The starting design is a 68-residue minibinder that lays four strands against a mostly helical face of its target, a syntrophin C-terminal PH domain-containing protein from Strongyloidea.

Target: MLDIFINAYYKSVYAAVIAMQSRTFACSYEGRPSGLVLDIKQGISLYDIPTKSYVWHYRFRDLHSSADDGKVHVLLMFKDERSLNPGKLEPKDIECDEVLAVAYNIHSFLITKIVAADPDFLKQNPLL

Starting design: MSIRVSFSVVKSIKDGSVRLRFSIELTRLSDGSDSYIITSYVDEFDSNDKLLREYVYETSKKNIKLEN

The two are predicted to dock like this:
């Protein structure tokens, strides 16, 4: 029963993954109105609305982990091997009303990159 | 070195709710290549955040381009 439900849900995710190029979420970062930008080619960026400029940009390769509190916080941890301290994790605390959608879309963009390299990934994965 | 991302969905059931957490982990091989092992997780939790079940699927080695 639960396995059938999981499979049906992942088929819906697969359809969204194939179609998605870029998505922006309204959020707050360090108390400032911002946009969290997820882009299949450009990675993950934070746009500061008051200054009309980007505060940081990371590739998906630079992502260490994502976590959310199911309410308003998404914590993104980045590890940038190009930085002065390449082993250091760089936390980004994102406040957003659409926390679950943000977490889902980060996962979905990563799956999109996997599918681009391995077109059979979803078919061969019994959980998806 | 690995990448792990997760998201959760709450599903209503007869006597409460079940939370499912979907995770994907990309583990980069230490050979300097763009080769990864990809591991998928689905975790089921009760309303007290107790893990009830975990489903795991791990791939063979894959070449994945995460840049650009």
């Amino acid at each position: 029963m639960l396995d059938i439900f999981i499979n049906a849900y992942y088929k819906s995710v697969y359809a969204a993954v194939i179609a998605m190029q870029s998505r922006t979420f309204a959020c707050s970062y360090e108390g400032r109105p911002s946009g969290l930008v997820l882009d299949i080619k450009q990675g993950i960026s934070l746009y500061d609305i008051p200054t009309k400029s980007y505060v940081w940009h990371y590739r998906f390769r630079d992502l260490h982990s994502s976590a959310d509190d199911g309410k308003v916080h998404v914590l993104l941890m980045f590890k940038d091997e190009r930085s002065l301290n390449p082993g250091k994790l760089e936390p980004k605390d994102i406040e957003c009303d659409e926390v679950l959608a943000v977490a889902y879309n980060i996962h979905s963009f990563l799956i999109t990159k996997i599918v681009a390299a391995d077109p059979d990934f979803l078919k061969q994965n019994p959980l998806l | 070195m690995s990448i792990r991302v997760s998201f959760s969905v709450v599903k209503s059931i007869k006597d409460g709710s079940v939370r499912l957490r979907f995770s994907i982990e990309l583990t980069r091989l230490s050979d300097g290549s763009d080769s990864y092992i990809i591991t998928s997780y689905v975790d089921e939790f009760d309303s007290n955040d107790k893990l009830l079940r975990e489903y795991v699927y791990e791939t063979s080695k894959k070449n994945i381009k995460l840049e650009n």

The binder's first strand pairs through R4 with the backbone of target H64 and S66. Binder V5, F7, I24, L26 and I38 cover the target helix running through A103, H107 and I114, while binder D34 and E67 form salt bridges with target R61. All structures and binding effects here are computed, not measured. Each candidate is made from, and compared with, the template: the best design so far.

The first candidate combines K11L and I38V, for a large predicted loss. In the template, K11 lies against target F5, and I38 against target I114 and F121. The candidate cannot be placed reliably, so contacts offer no explanation.

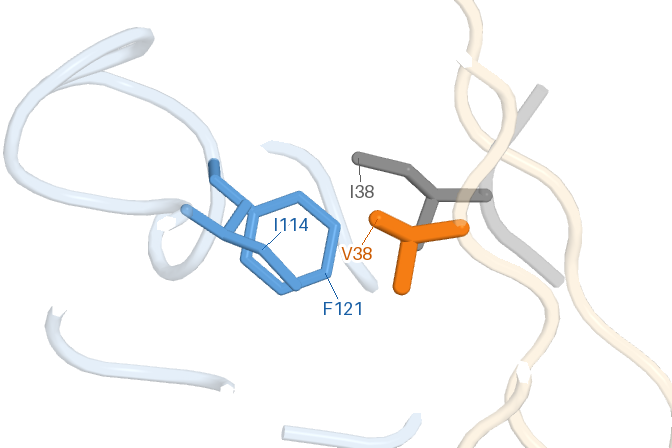
I38V overlaid on the earlier pose near target I114 and F121, with the old side chain gray, the new one orange and target residues blue. Throughout, dashed lines are the polar contacts of just the one model drawn; the text counts only contacts that most of the models share.

With M1Y, I38V, Y41V and Y57M, the binder is far less likely to bind, by the model. Methionine cannot make the hydrogen bond that Y57 gives to the backbone of target Q124, but with no dependable pose, no single edit can be blamed.

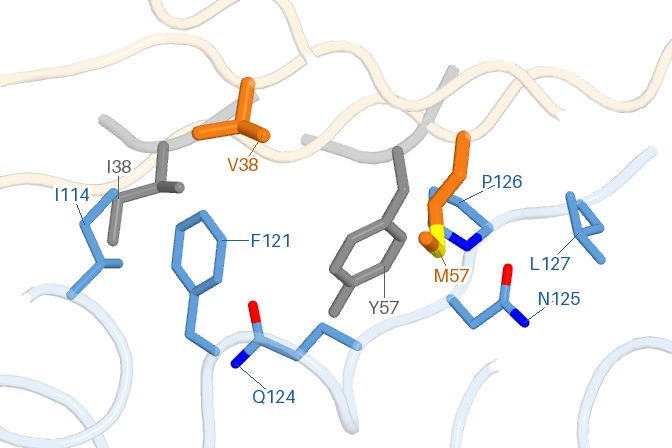
Y57M and I38V with target I114, F121 and Q124 to L127.

R4G, S6N, N63A and E67R together weaken the modelled interaction. E67 formed salt bridges with target R59 and R61; arginine brings like charge and holds no steady contact. The pose also shifts, taking binder V5 off target L110 and binder F7 off target A103.

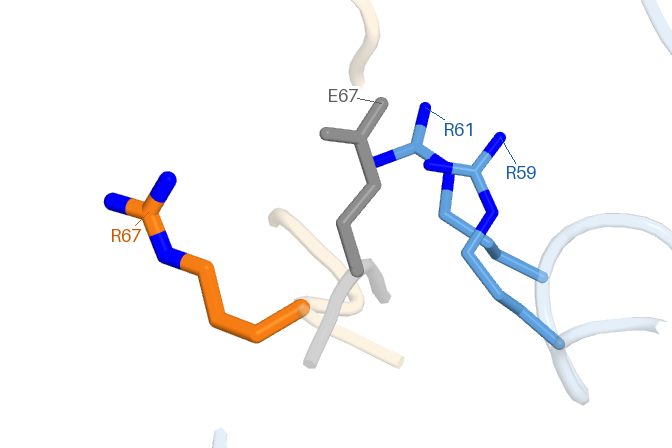
E67R with target R59 and R61.

S2N, R4L, E44F and L66D are expected to reduce affinity sharply. L66 rested against target R61 and K113, and aspartate offers less nonpolar surface for their long side chains. That is only a possible cause, since the candidate finds no convincing placement.

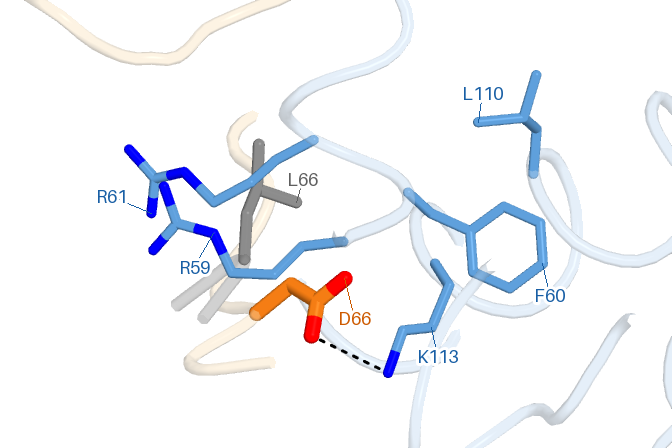
L66D with target R59, R61, L110 and K113.

Pairing M1H with T59M makes the modelled interaction much weaker. M1 lay against target K79 and E81, and T59 against target F121. The new pose is too uncertain to show what histidine or the longer methionine does.

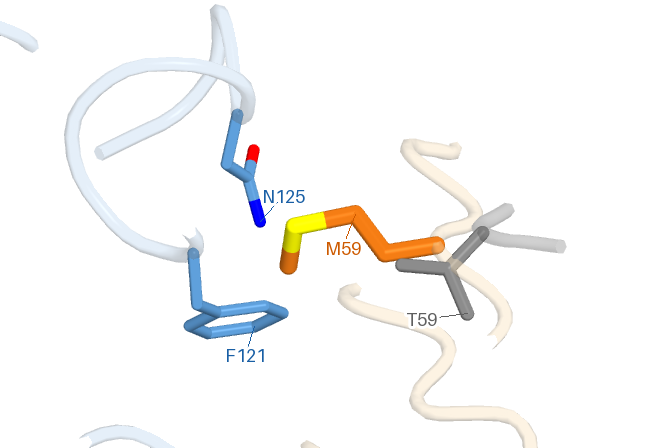
T59M overlaid on the earlier pose near target F121 and N125.

V9M, K11L, R28E and D34Y bring a predicted gain. R28 sat near the like charge of target R61, whereas E28 forms a salt bridge with it, and Y34 replaces the aspartate's salt bridge with a hydrogen bond. Neither M9 nor L11 holds a steady contact. The pose shifts, bringing binder F22 onto target H107 and binder Y36 onto target I114 and D118. Relieving repulsion plausibly helps, though no edit is isolated. All four enter the template.

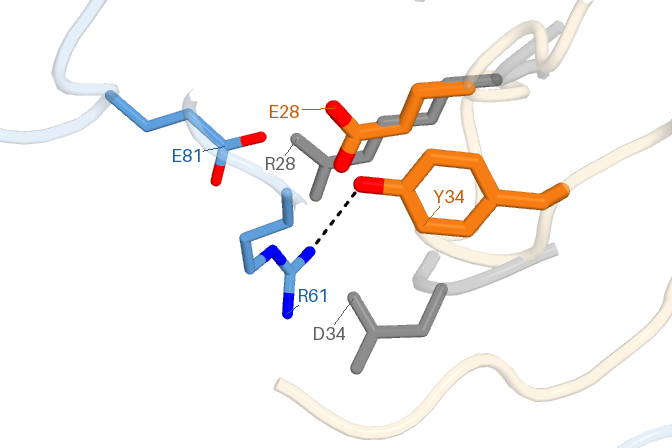
R28E and D34Y with target R61 and E81.

Y34K with L66V leaves the binder much less likely to bind, by the model. Lysine puts positive charge where Y34 hydrogen-bonded to target R61, and valine shortens a side chain that reached target K113 and I114. Either could matter, but no reliable pose emerges.

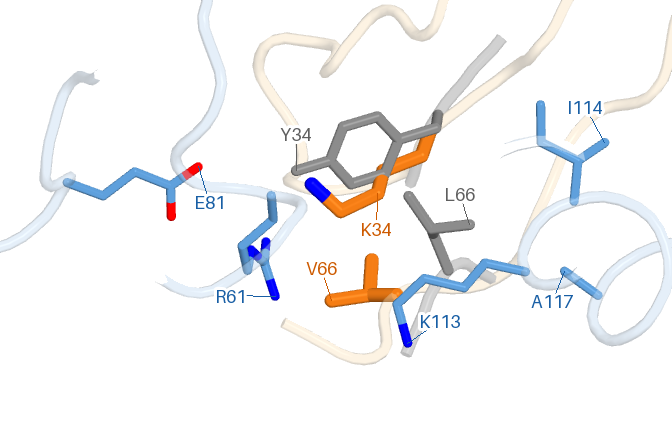
L66V and Y34K overlaid on the earlier pose near target R61, K113 and I114.

I38V and E67D are expected to enhance affinity. V38 keeps the isoleucine's contacts with target Y10, I111 and F121 but gives up I114, while D67, like E67, only grazes target K113. The smaller side chain may fit this hydrophobic patch more comfortably, though the contacts show no clear cause. Both edits are carried forward. The template now holds K11L and I38V, which fared badly together in the starting design: an edit's effect can depend on its background.

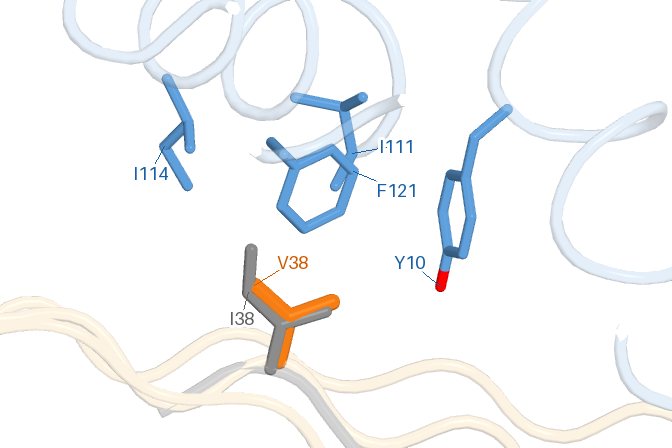
I38V with target Y10, I111, I114 and F121.

For E28K with Y57L, the result is a large predicted loss. E28, by now only brushing target R61, becomes a lysine with no steady contact. Y57 lay against target L2 and D3, whereas leucine scarcely reaches the surface. Both an unfavorable charge and the missing ring may contribute.

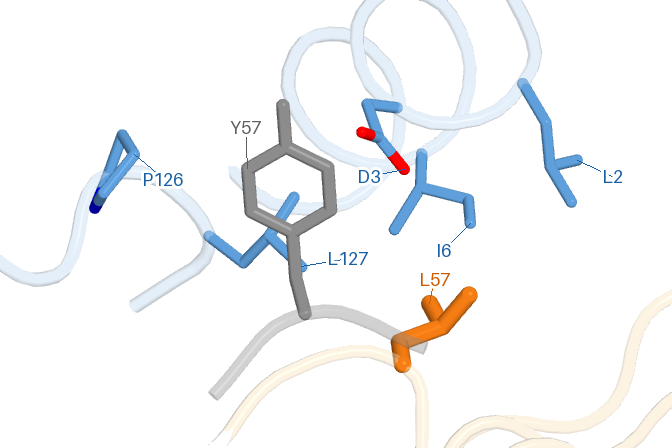
Y57L with target L2, D3, I6 and L127.

The modelled interaction gets weaker with I3S and V38I. Serine hydrogen-bonds to the backbone of target L63 and touches H64, but loses the isoleucine's packing against target R61 and L63. I38 regains target I114, so an added contact need not mean a better design.

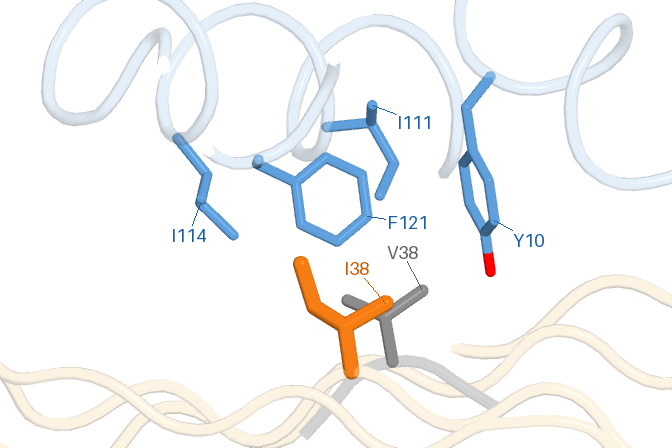
V38I with target Y10, I111, I114 and F121.

I3S with V5K is expected to reduce affinity greatly. S3 again gives up the isoleucine's packing. V5 nestled against target I106, H107 and L110; lysine keeps only L110 of these and reaches target L63. Placing a charge in this largely nonpolar site probably explains the larger setback.

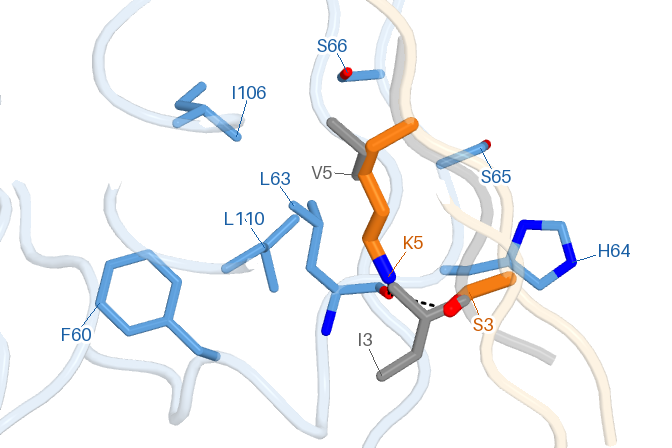
V5K and I3S with target L63, H64, I106 and L110.

After V38M, I64L, K65S and L66A, binding is far less likely, by the model. Methionine is longer than the valine that sat against target Y10, I111 and F121, and alanine has less reach toward target K113 than L66 did. Without a trustworthy pose, these remain suspicions.

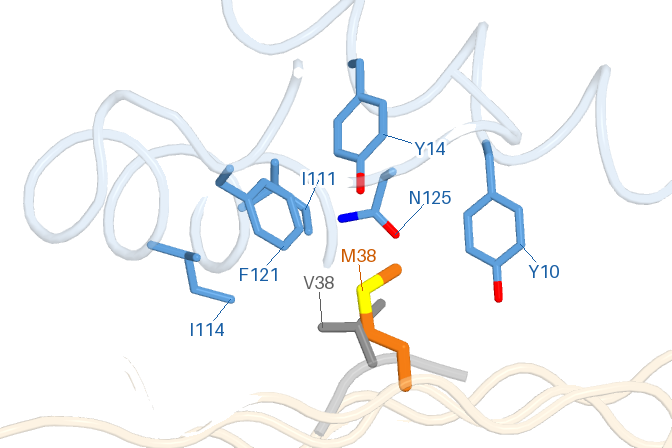
V38M with target Y10, I111, I114 and F121.

F22P and E28K produce a large predicted loss. F22 touched target Y9 and H107; proline keeps H107 and meets L128 but loses Y9. It also lacks the backbone NH used in strand pairing, which may disturb the binder's sheet. K28 again has no steady partner.

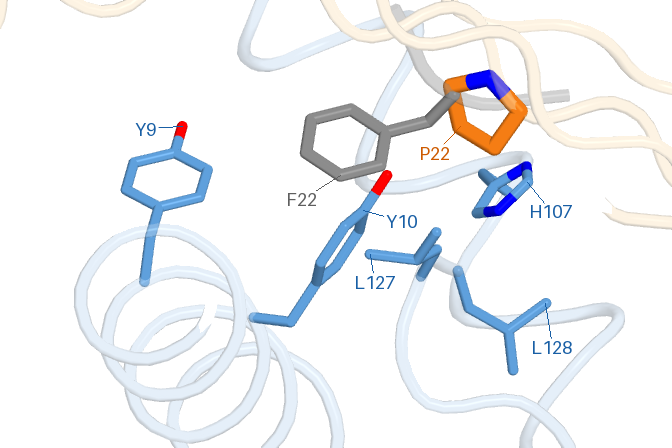
F22P with target Y9, H107 and L128.

V5I, S6R, T59P and I64V greatly weaken the modelled interaction. Isoleucine adds bulk where V5 met target I106, H107 and L110, and proline enters another strand. No credible pose remains to separate these effects.

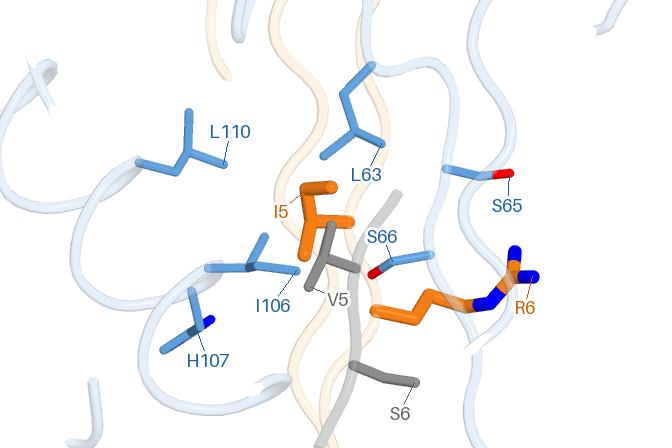
V5I and S6R with target S66, I106, H107 and L110.

V56Q and L66F make the binder less likely to bind, by the model. Q56 loses the valine's faint touch on target L127. F66 keeps target K113 and adds R61, but binder N68 loses its hydrogen bond and packing with that arginine, suggesting that the ring displaces a useful partner.

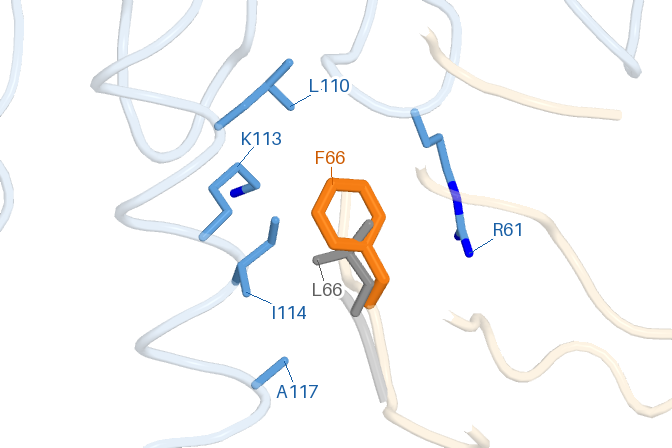
L66F with target R61, K113 and I114.

Combining S6P and F22A is expected to lower affinity substantially. P6 meets target A103 and H107, where serine had no steady contact, but A22 loses the ring's hold on target Y9 and H107. The pose shifts, and binder S2 replaces R4 in pairing with target H64. The missing ring and a distorted edge strand are both plausible causes.

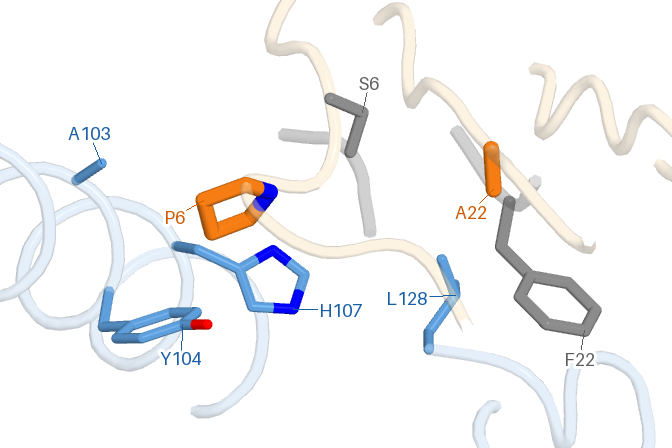
F22A and S6P near target A103, H107 and L128, with the old binder overlaid on the new pose.

F7M, M9H, Y36N and Y57R give a large predicted loss. M7 keeps target Y104 and H107 but loses L100 and A103, and position 9 still has no steady contact. N36 retains target I114 but loses F121 and the hydrogen bond to D118. R57 gains a salt bridge with target D3 and a hydrogen bond to N7, apparently too little to offset the lost aromatic packing.

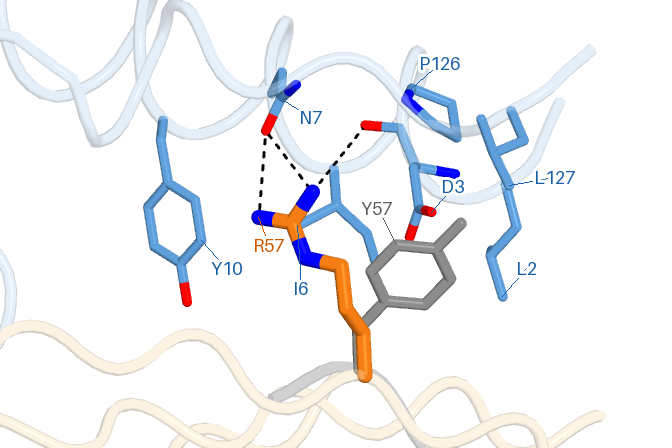
Y57R with target L2, D3, I6 and N7.

With Y34E and Y36I, the modelled interaction becomes much weaker. E34 trades the tyrosine's packing and hydrogen bond at target R61 for a salt bridge. I36 keeps target I114 and F121 but cannot hydrogen-bond to D118. Tyrosine's pairing of a broad ring with a hydroxyl seems to suit these sites, though their contributions cannot be separated.

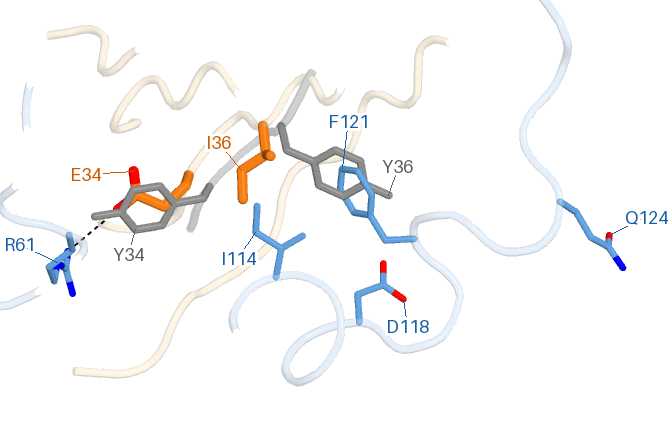
Y36I and Y34E with target R61, I114, D118 and F121.

The best design overall carries V9M, K11L, R28E, D34Y, I38V and E67D. By the model, it is far more likely to bind than the starting design, and its interface is confidently predicted.

Final design: MSIRVSFSMVLSIKDGSVRLRFSIELTELSDGSYSYIVTSYVDEFDSNDKLLREYVYETSKKNIKLDN

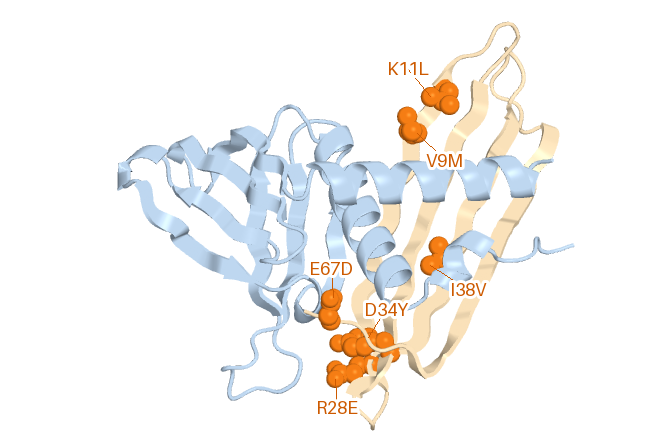
The final complex, with the target pale blue, the binder pale orange and side chains that differ from the start as orange spheres.

Because edits always came in groups, the lessons for single positions are inferences. The predictions favor a binder that pairs its edge strand with target H64 and covers the target's helical face with well-fitted nonpolar side chains. That means binder I3 against target R61 and L63, binder V5 against target I106, H107 and L110, and binder V38 against target Y10, I111 and F121, supported by binder I24 and L26. Aromatic rings are favored at binder positions 7 and 22, which both meet target H107, and at 57, beside target L2 and D3.

At the charged rim, the predictions favor tyrosines at binder positions 34 and 36, which both pack and hydrogen-bond with target R61 and D118, respectively. Binder K61 forms salt bridges with target D118 and D120, and leucine at binder position 66 rests against target K113 while leaving room for binder N68 to reach target R59 and R61. They disfavor positive charge near target R61, polar or charged residues at binder positions 3 and 5, prolines within the strands, and giving up aromatic packing for a salt bridge.